A binder that lies across a β-sheet has to cover a broad surface on which aromatic and aliphatic side chains are interspersed with polar and charged ones, burying the former without stranding the latter. Such a site was presented by adenosylmethionine decarboxylase from unclassified Candidatus Micrarchaeota. The starting design, an 89-residue minibinder, met it with two helices.

Target sequence: MLDLREGDSRALDSEKKVAHFLEDVPGAIGMRKISKPSVKRFKSGRDYGVSGFVMLAESHVSVHTYPRKRAAFIDIFSCRGFDAAAMTEMALRTFGGKIRARSEKRSIS

Starting binder sequence: GSSLEEVVRELFDFLFAQMEEVARNESRPDRYEPQLLRQIDSFAEDLRAFFRAEAESEEEARRVERAVRQFQRKAKRELREAFRQRAAS

Predicted complex (target, then binder):
Amino acid sequence: MLDLREGDSRALDSEKKVAHFLEDVPGAIGMRKISKPSVKRFKSGRDYGVSGFVMLAESHVSVHTYPRKRAAFIDIFSCRGFDAAAMTEMALRTFGGKIRARSEKRSIS
Amino acid sequence: GSSLEEVVRELFDFLFAQMEEVARNESRPDRYEPQLLRQIDSFAEDLRAFFRAEAESEEEARRVERAVRQFQRKAKRELREAFRQRAAS
């Protein structure tokens, strides 16, 4: 998981930027997608943002943004290794900010 | 107060909707069930870490933790049920 902080609030509130990020994921991690990237705007009380999801053959990637808090998290779950540095670079290029925490998830049988 | 709990619920609903599409649209959805169950568990773990850091009080942190456990169990139960029904068809 990438825990992004101090991001650009406009980018974090952009369905287009979240969708664009998810479209680039299959190429960045070398996996074929089995669903189109899907994004949904959410609002609960004063909290709002964009959630996005793409399912790959052996993994998934999700993005959940909180523009008011200038934060996002990007959940990367993979059955095999992937280029975590490439995913981090893509996230920072798309949303700005810095990564506060990073972890890789792998399928455990 | 409860906006983090509602966000947790919405995120699980969104994740489950994507997984339910796999269960409906794949010819062999049972091949994905173990992986999807593990993805729900991994997602719940990541949500705990993320939203615990966002909680403004220990009470809110406890509510978020309960919500994640509740929706994690619900999502796994419903996914297993969906695959059982597909296998019976």

All structures, and all judgments of how a mutation affected binding, came from computation rather than measurement.

The first trial, S42->F, replaced a serine on binder helix 2 that rested against target F77. Predicted binding was essentially unchanged, and the starting design was retained. The phenylalanine could not be placed reliably, so it remained unclear whether the two rings met.

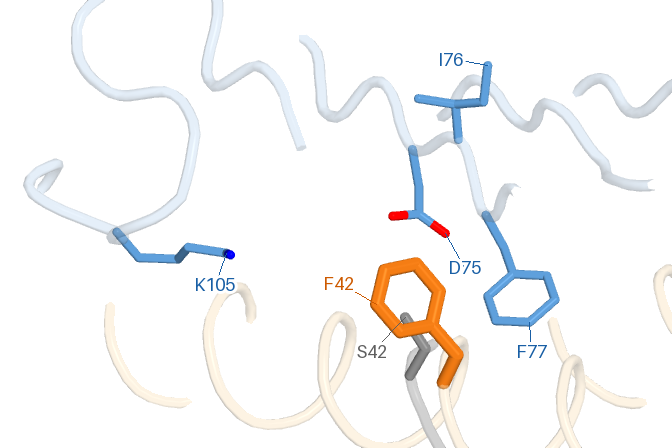
The S42->F site with target D75, F77 and K105, showing the old side chain in gray, the new one in orange and target residues in blue. Dashes in these pictures mark polar contacts in a single prediction; the text follows the consensus of the predictions, so the two can differ.

Binder D46 touched target M1 and formed a salt bridge with K105, while lying close to the like charge of D75. The mutation D46->H was predicted to be tolerated and was not kept. Histidine still contacted target M1 and D75, and contacts appeared elsewhere with target S44, R46 and K69. Relief of the repulsion may have been offset by loss of the salt bridge.

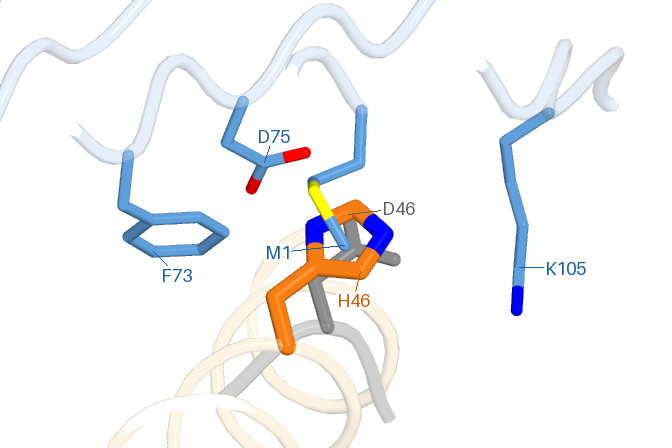
D46->H beside target M1, F73, D75 and K105.

Q39->N shortened a helix 2 amide that lay against target H60 and hydrogen-bonded to it. This made no appreciable difference to predicted binding, and glutamine stayed. The position of the asparagine was too uncertain to support an explanation.

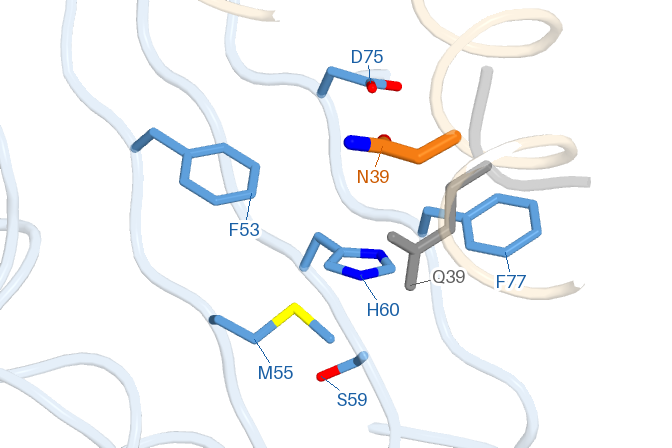
Q39->N among target F53, M55, H60 and F77.

One turn earlier, Q35->K put a positive charge in place of a glutamine that touched target E58. Predicted binding was neither stronger nor weaker, so the lysine was dropped. A salt bridge was chemically conceivable, but the model gave no dependable placement for the side chain.

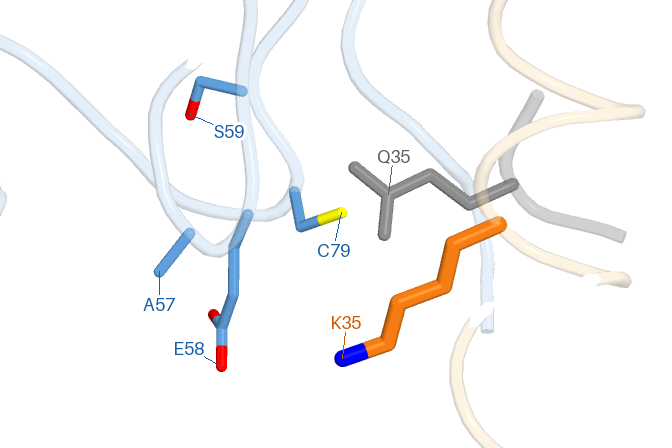
Q35->K near target A57, E58, S59 and C79.

The next trial combined L11->R + F50->Y + F51->L. Binder L11, on helix 1, had contacted target H64; on helix 2, F50 had touched target D3, Y66 and F73, and F51 target Y66. The set was predicted to be tolerated and was not carried forward. The arginine lay against target F42 and Y66 and hydrogen-bonded to S51 and the T65 backbone. The tyrosine kept only the aromatic partners, and the leucine had no consistent contact. Gains and losses may have cancelled, although their separate effects were unknown.

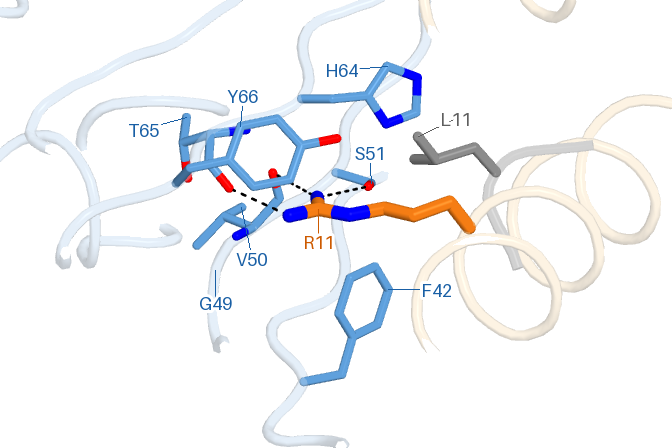
L11->R with target F42, S51, H64, T65 and Y66.

Q39->S exchanged the glutamine bonded to target H60 for a much smaller polar residue. Predicted binding was stronger, and this became the best design so far. Serine preserved both the hydrogen bond and the packing with target H60, while the backbone of binder S2 and L4 gained hydrogen bonds to target S44. A compact hydroxyl may have satisfied the histidine while letting the binder settle more favorably, a benefit that the lesser shortening to asparagine had not brought.

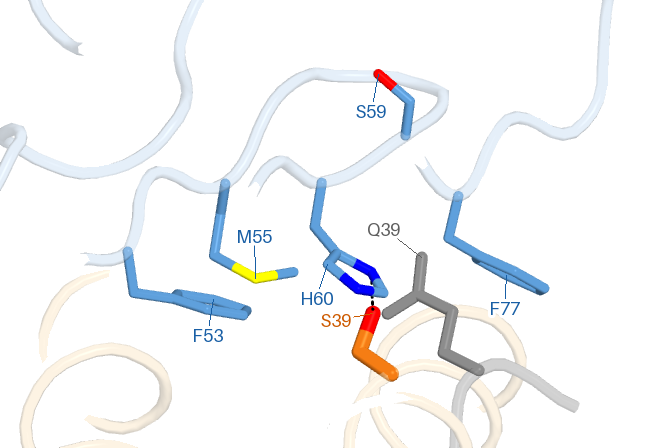
Q39->S with target M55, S59, H60 and F77.

On this background came L15->F + L47->F + E56->K. Binder L15 had rested on target F53, whereas L47 only grazed target H64 and the loop residue E56 only grazed target R46. Predicted binding held level, and none of the three was adopted. The new F15 spread over target S51, G52 and F53, and K56 found no lasting partner. Binder F47 reached target H64, but binder F43 exchanged that histidine for H60, and a salt bridge from binder E26 to target R32 disappeared. The added bulk apparently redistributed contacts without improving the fit.

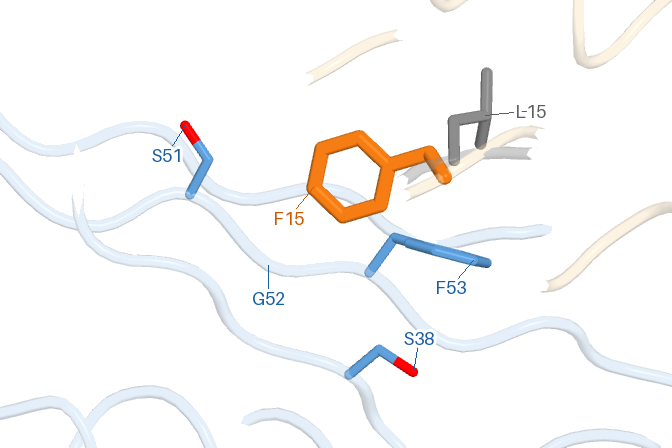
L15->F against target S38, S51, G52 and F53.

E54->M removed a helix 2 carboxylate that lay against target Y66 and K69 and formed a salt bridge with the lysine. The mutation was predicted to be advantageous and joined S39 in the best design so far. Methionine contacted target F42, D47 and Y66. Its flexible, nonpolar chain probably covered the two aromatic rings well enough to outweigh the ion pair, whose value can be small where water competes.

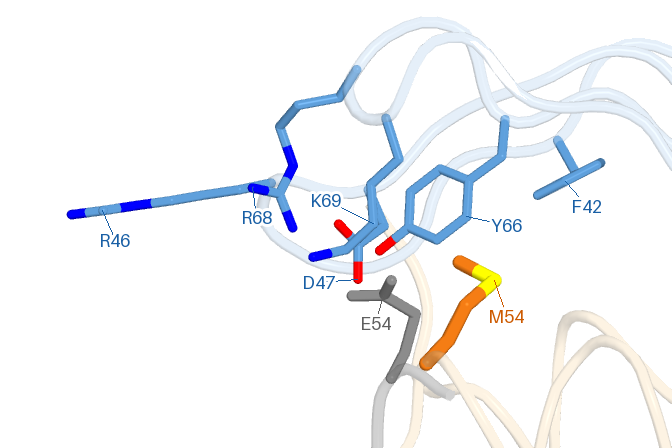
E54->M among target F42, D47, Y66 and K69.

In F14->M + A53->P + E56->R, only the helix 1 phenylalanine had been in steady contact, lying along target S38, V39, K40 and G52. Together the mutations gave stronger predicted binding, and all were carried forward. Methionine kept these partners except K40, proline made no persistent contact, and arginine merely brushed target S44, G45 and D47. Binder Q18 also gained hydrogen bonds to target S35 and the M55 backbone. A more pliable residue at position 14 could have allowed this, but no single mutation could be credited.

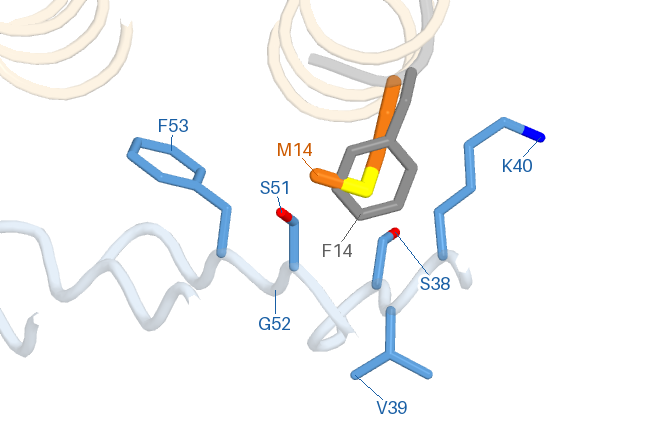
F14->M over target S38, V39, K40 and G52.

D46->S altered an aspartate that by then hydrogen-bonded to target S62 and touched F73 and the similarly charged D75. With predicted binding about the same, the aspartate remained. Serine hydrogen-bonded to target D75 but gave up S62 and F73, and binder Q18 lost its bond to the target M55 backbone. As with histidine, removing the repulsion seemed to cost other interactions.

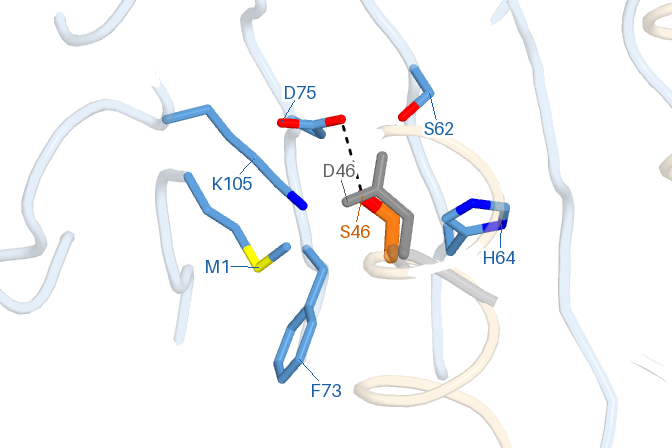
D46->S with target S62, H64, F73 and D75.

L15->V trimmed the helix 1 leucine resting on target F53. It was predicted to be tolerated, though it was not retained. Valine reached the same ring, and binder F43 regained contact with target H64, suggesting that this position accepted nonpolar side chains of different sizes.

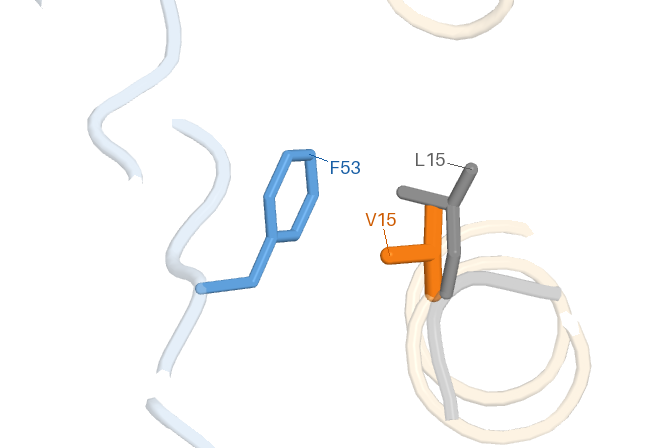
L15->V next to target F53.

The following trial was V7->A + P53->R + R56->K. Binder V7 had packed against target F42, P53 had lacked a regular partner, and R56 had skimmed target S44, G45 and D47. Predicted binding was weaker, and the set was discarded. Alanine scarcely reached target F42, and the backbone bond between binder S2 and target K43 was lost. The new R53 touched target F73 and paired with D3 but approached the positive R5; binder K56 likewise paired with target D47 but approached R68. Lost packing, charge repulsion or removal of the proline could each have contributed.

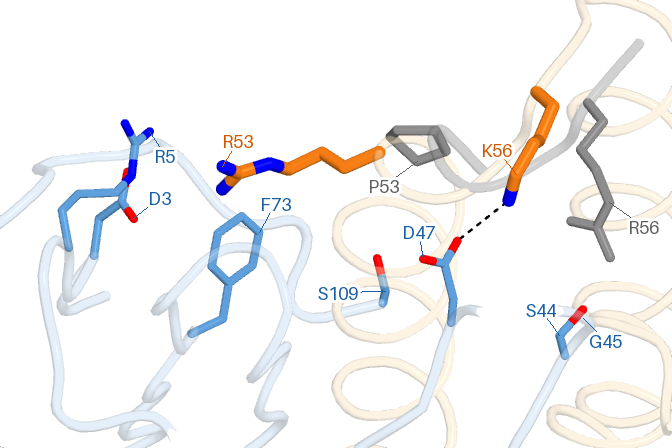
P53->R + R56->K with target D3, R5, D47 and F73.

Near the binder's amino terminus, S3->E replaced a serine in marginal contact with target S44. No clear change in predicted binding followed, and serine was kept. Glutamate lay against target S44 and hydrogen-bonded to the G45 backbone, but binder S2 lost its bonds to target K43 and S44, and binder Q18 its bond to target M55. One set of polar contacts had seemingly been traded for another.

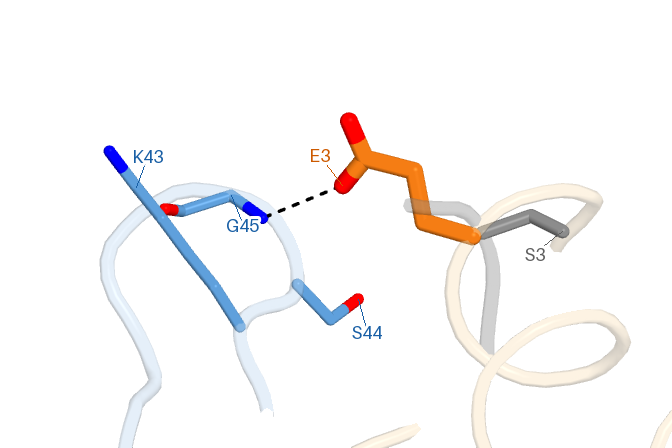
S3->E alongside target K43, S44 and G45.

F43->Y added a hydroxyl to the helix 2 ring that contacted target F53. The substitution was predicted to be tolerated, leaving the best design so far as it was. Tyrosine made the same contact, and its hydroxyl appeared to find no target partner.

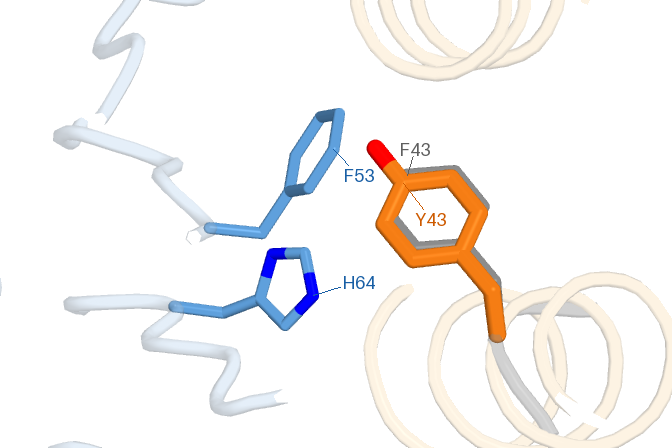
F43->Y with target F53 and H64.

Q35->L replaced a glutamine that now hydrogen-bonded to the backbone of target L56 and S59 as well as touching E58. Predicted binding stayed comparable, and the mutation was set aside. Leucine nestled against target M55, E58, S59 and F77, so nonpolar packing plausibly compensated for the missing hydrogen bonds.

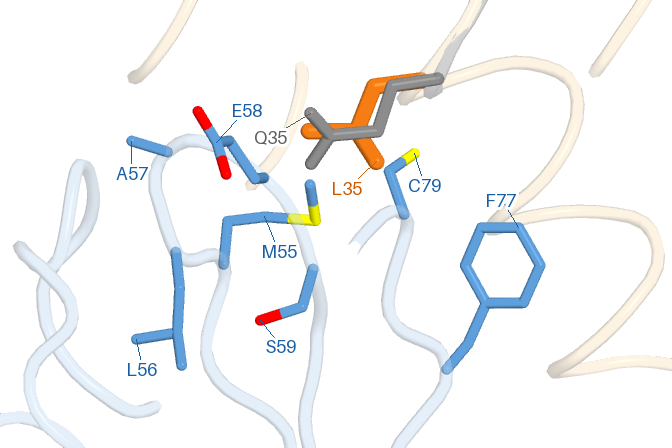
Q35->L among target M55, L56, E58, S59 and F77.

M54->Y introduced an aromatic ring where methionine touched target F42, D47 and Y66. This was predicted to be damaging, and methionine was retained. Of those partners, tyrosine kept only Y66. Like the original glutamate it missed target F42, which suggested that the position needed a flexible nonpolar chain able to reach both rings.

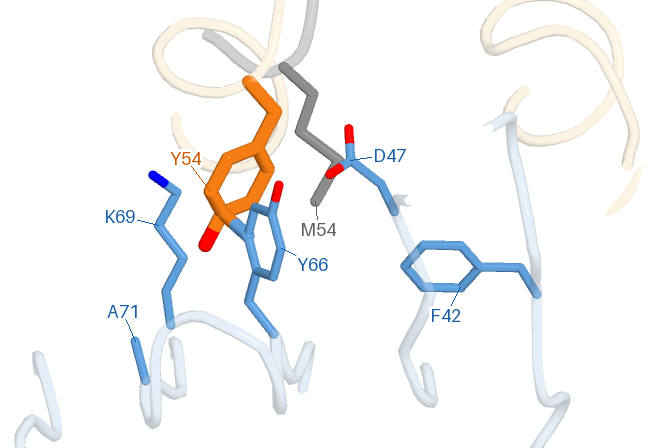
M54->Y with target F42, D47, Y66 and K69.

The best design overall carried F14->M + Q39->S + A53->P + E54->M + E56->R. Its predicted binding was far stronger than that of the start, and its interface was modelled with confidence.

Final binder sequence: GSSLEEVVRELFDMLFAQMEEVARNESRPDRYEPQLLRSIDSFAEDLRAFFRPMARSEEEARRVERAVRQFQRKAKRELREAFRQRAAS

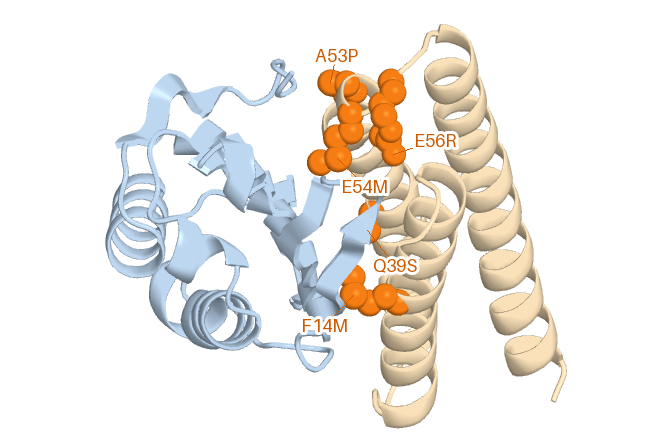
The final complex, with the target in pale blue, the binder in pale orange and side chains that differ from the start as orange spheres.

Taken together, the predictions favored nonpolar coverage of the target's aromatic patches: binder V7, F50, F51 and M54 around target F42 and Y66, and binder L15 and F43 on target F53. Hydrogen bonds flanked this packing, from binder S2 to target K43 and S44, from binder Q18 to target S35, S38 and the sheet backbone, and from binder Q35 to the backbone of target L56 and S59. The clearest individual preferences were a small hydroxyl at binder position 39, facing target H60, and a flexible nonpolar chain at position 54. Binder M14, P53 and R56 were favored as a group, while positions 15, 35, 43 and 46 accepted alternatives without predicted gain. The predictions argued against glutamate or tyrosine at position 54, and against shrinking V7 while placing arginine at 53 and lysine at 56, where each new salt bridge came with a like charge nearby.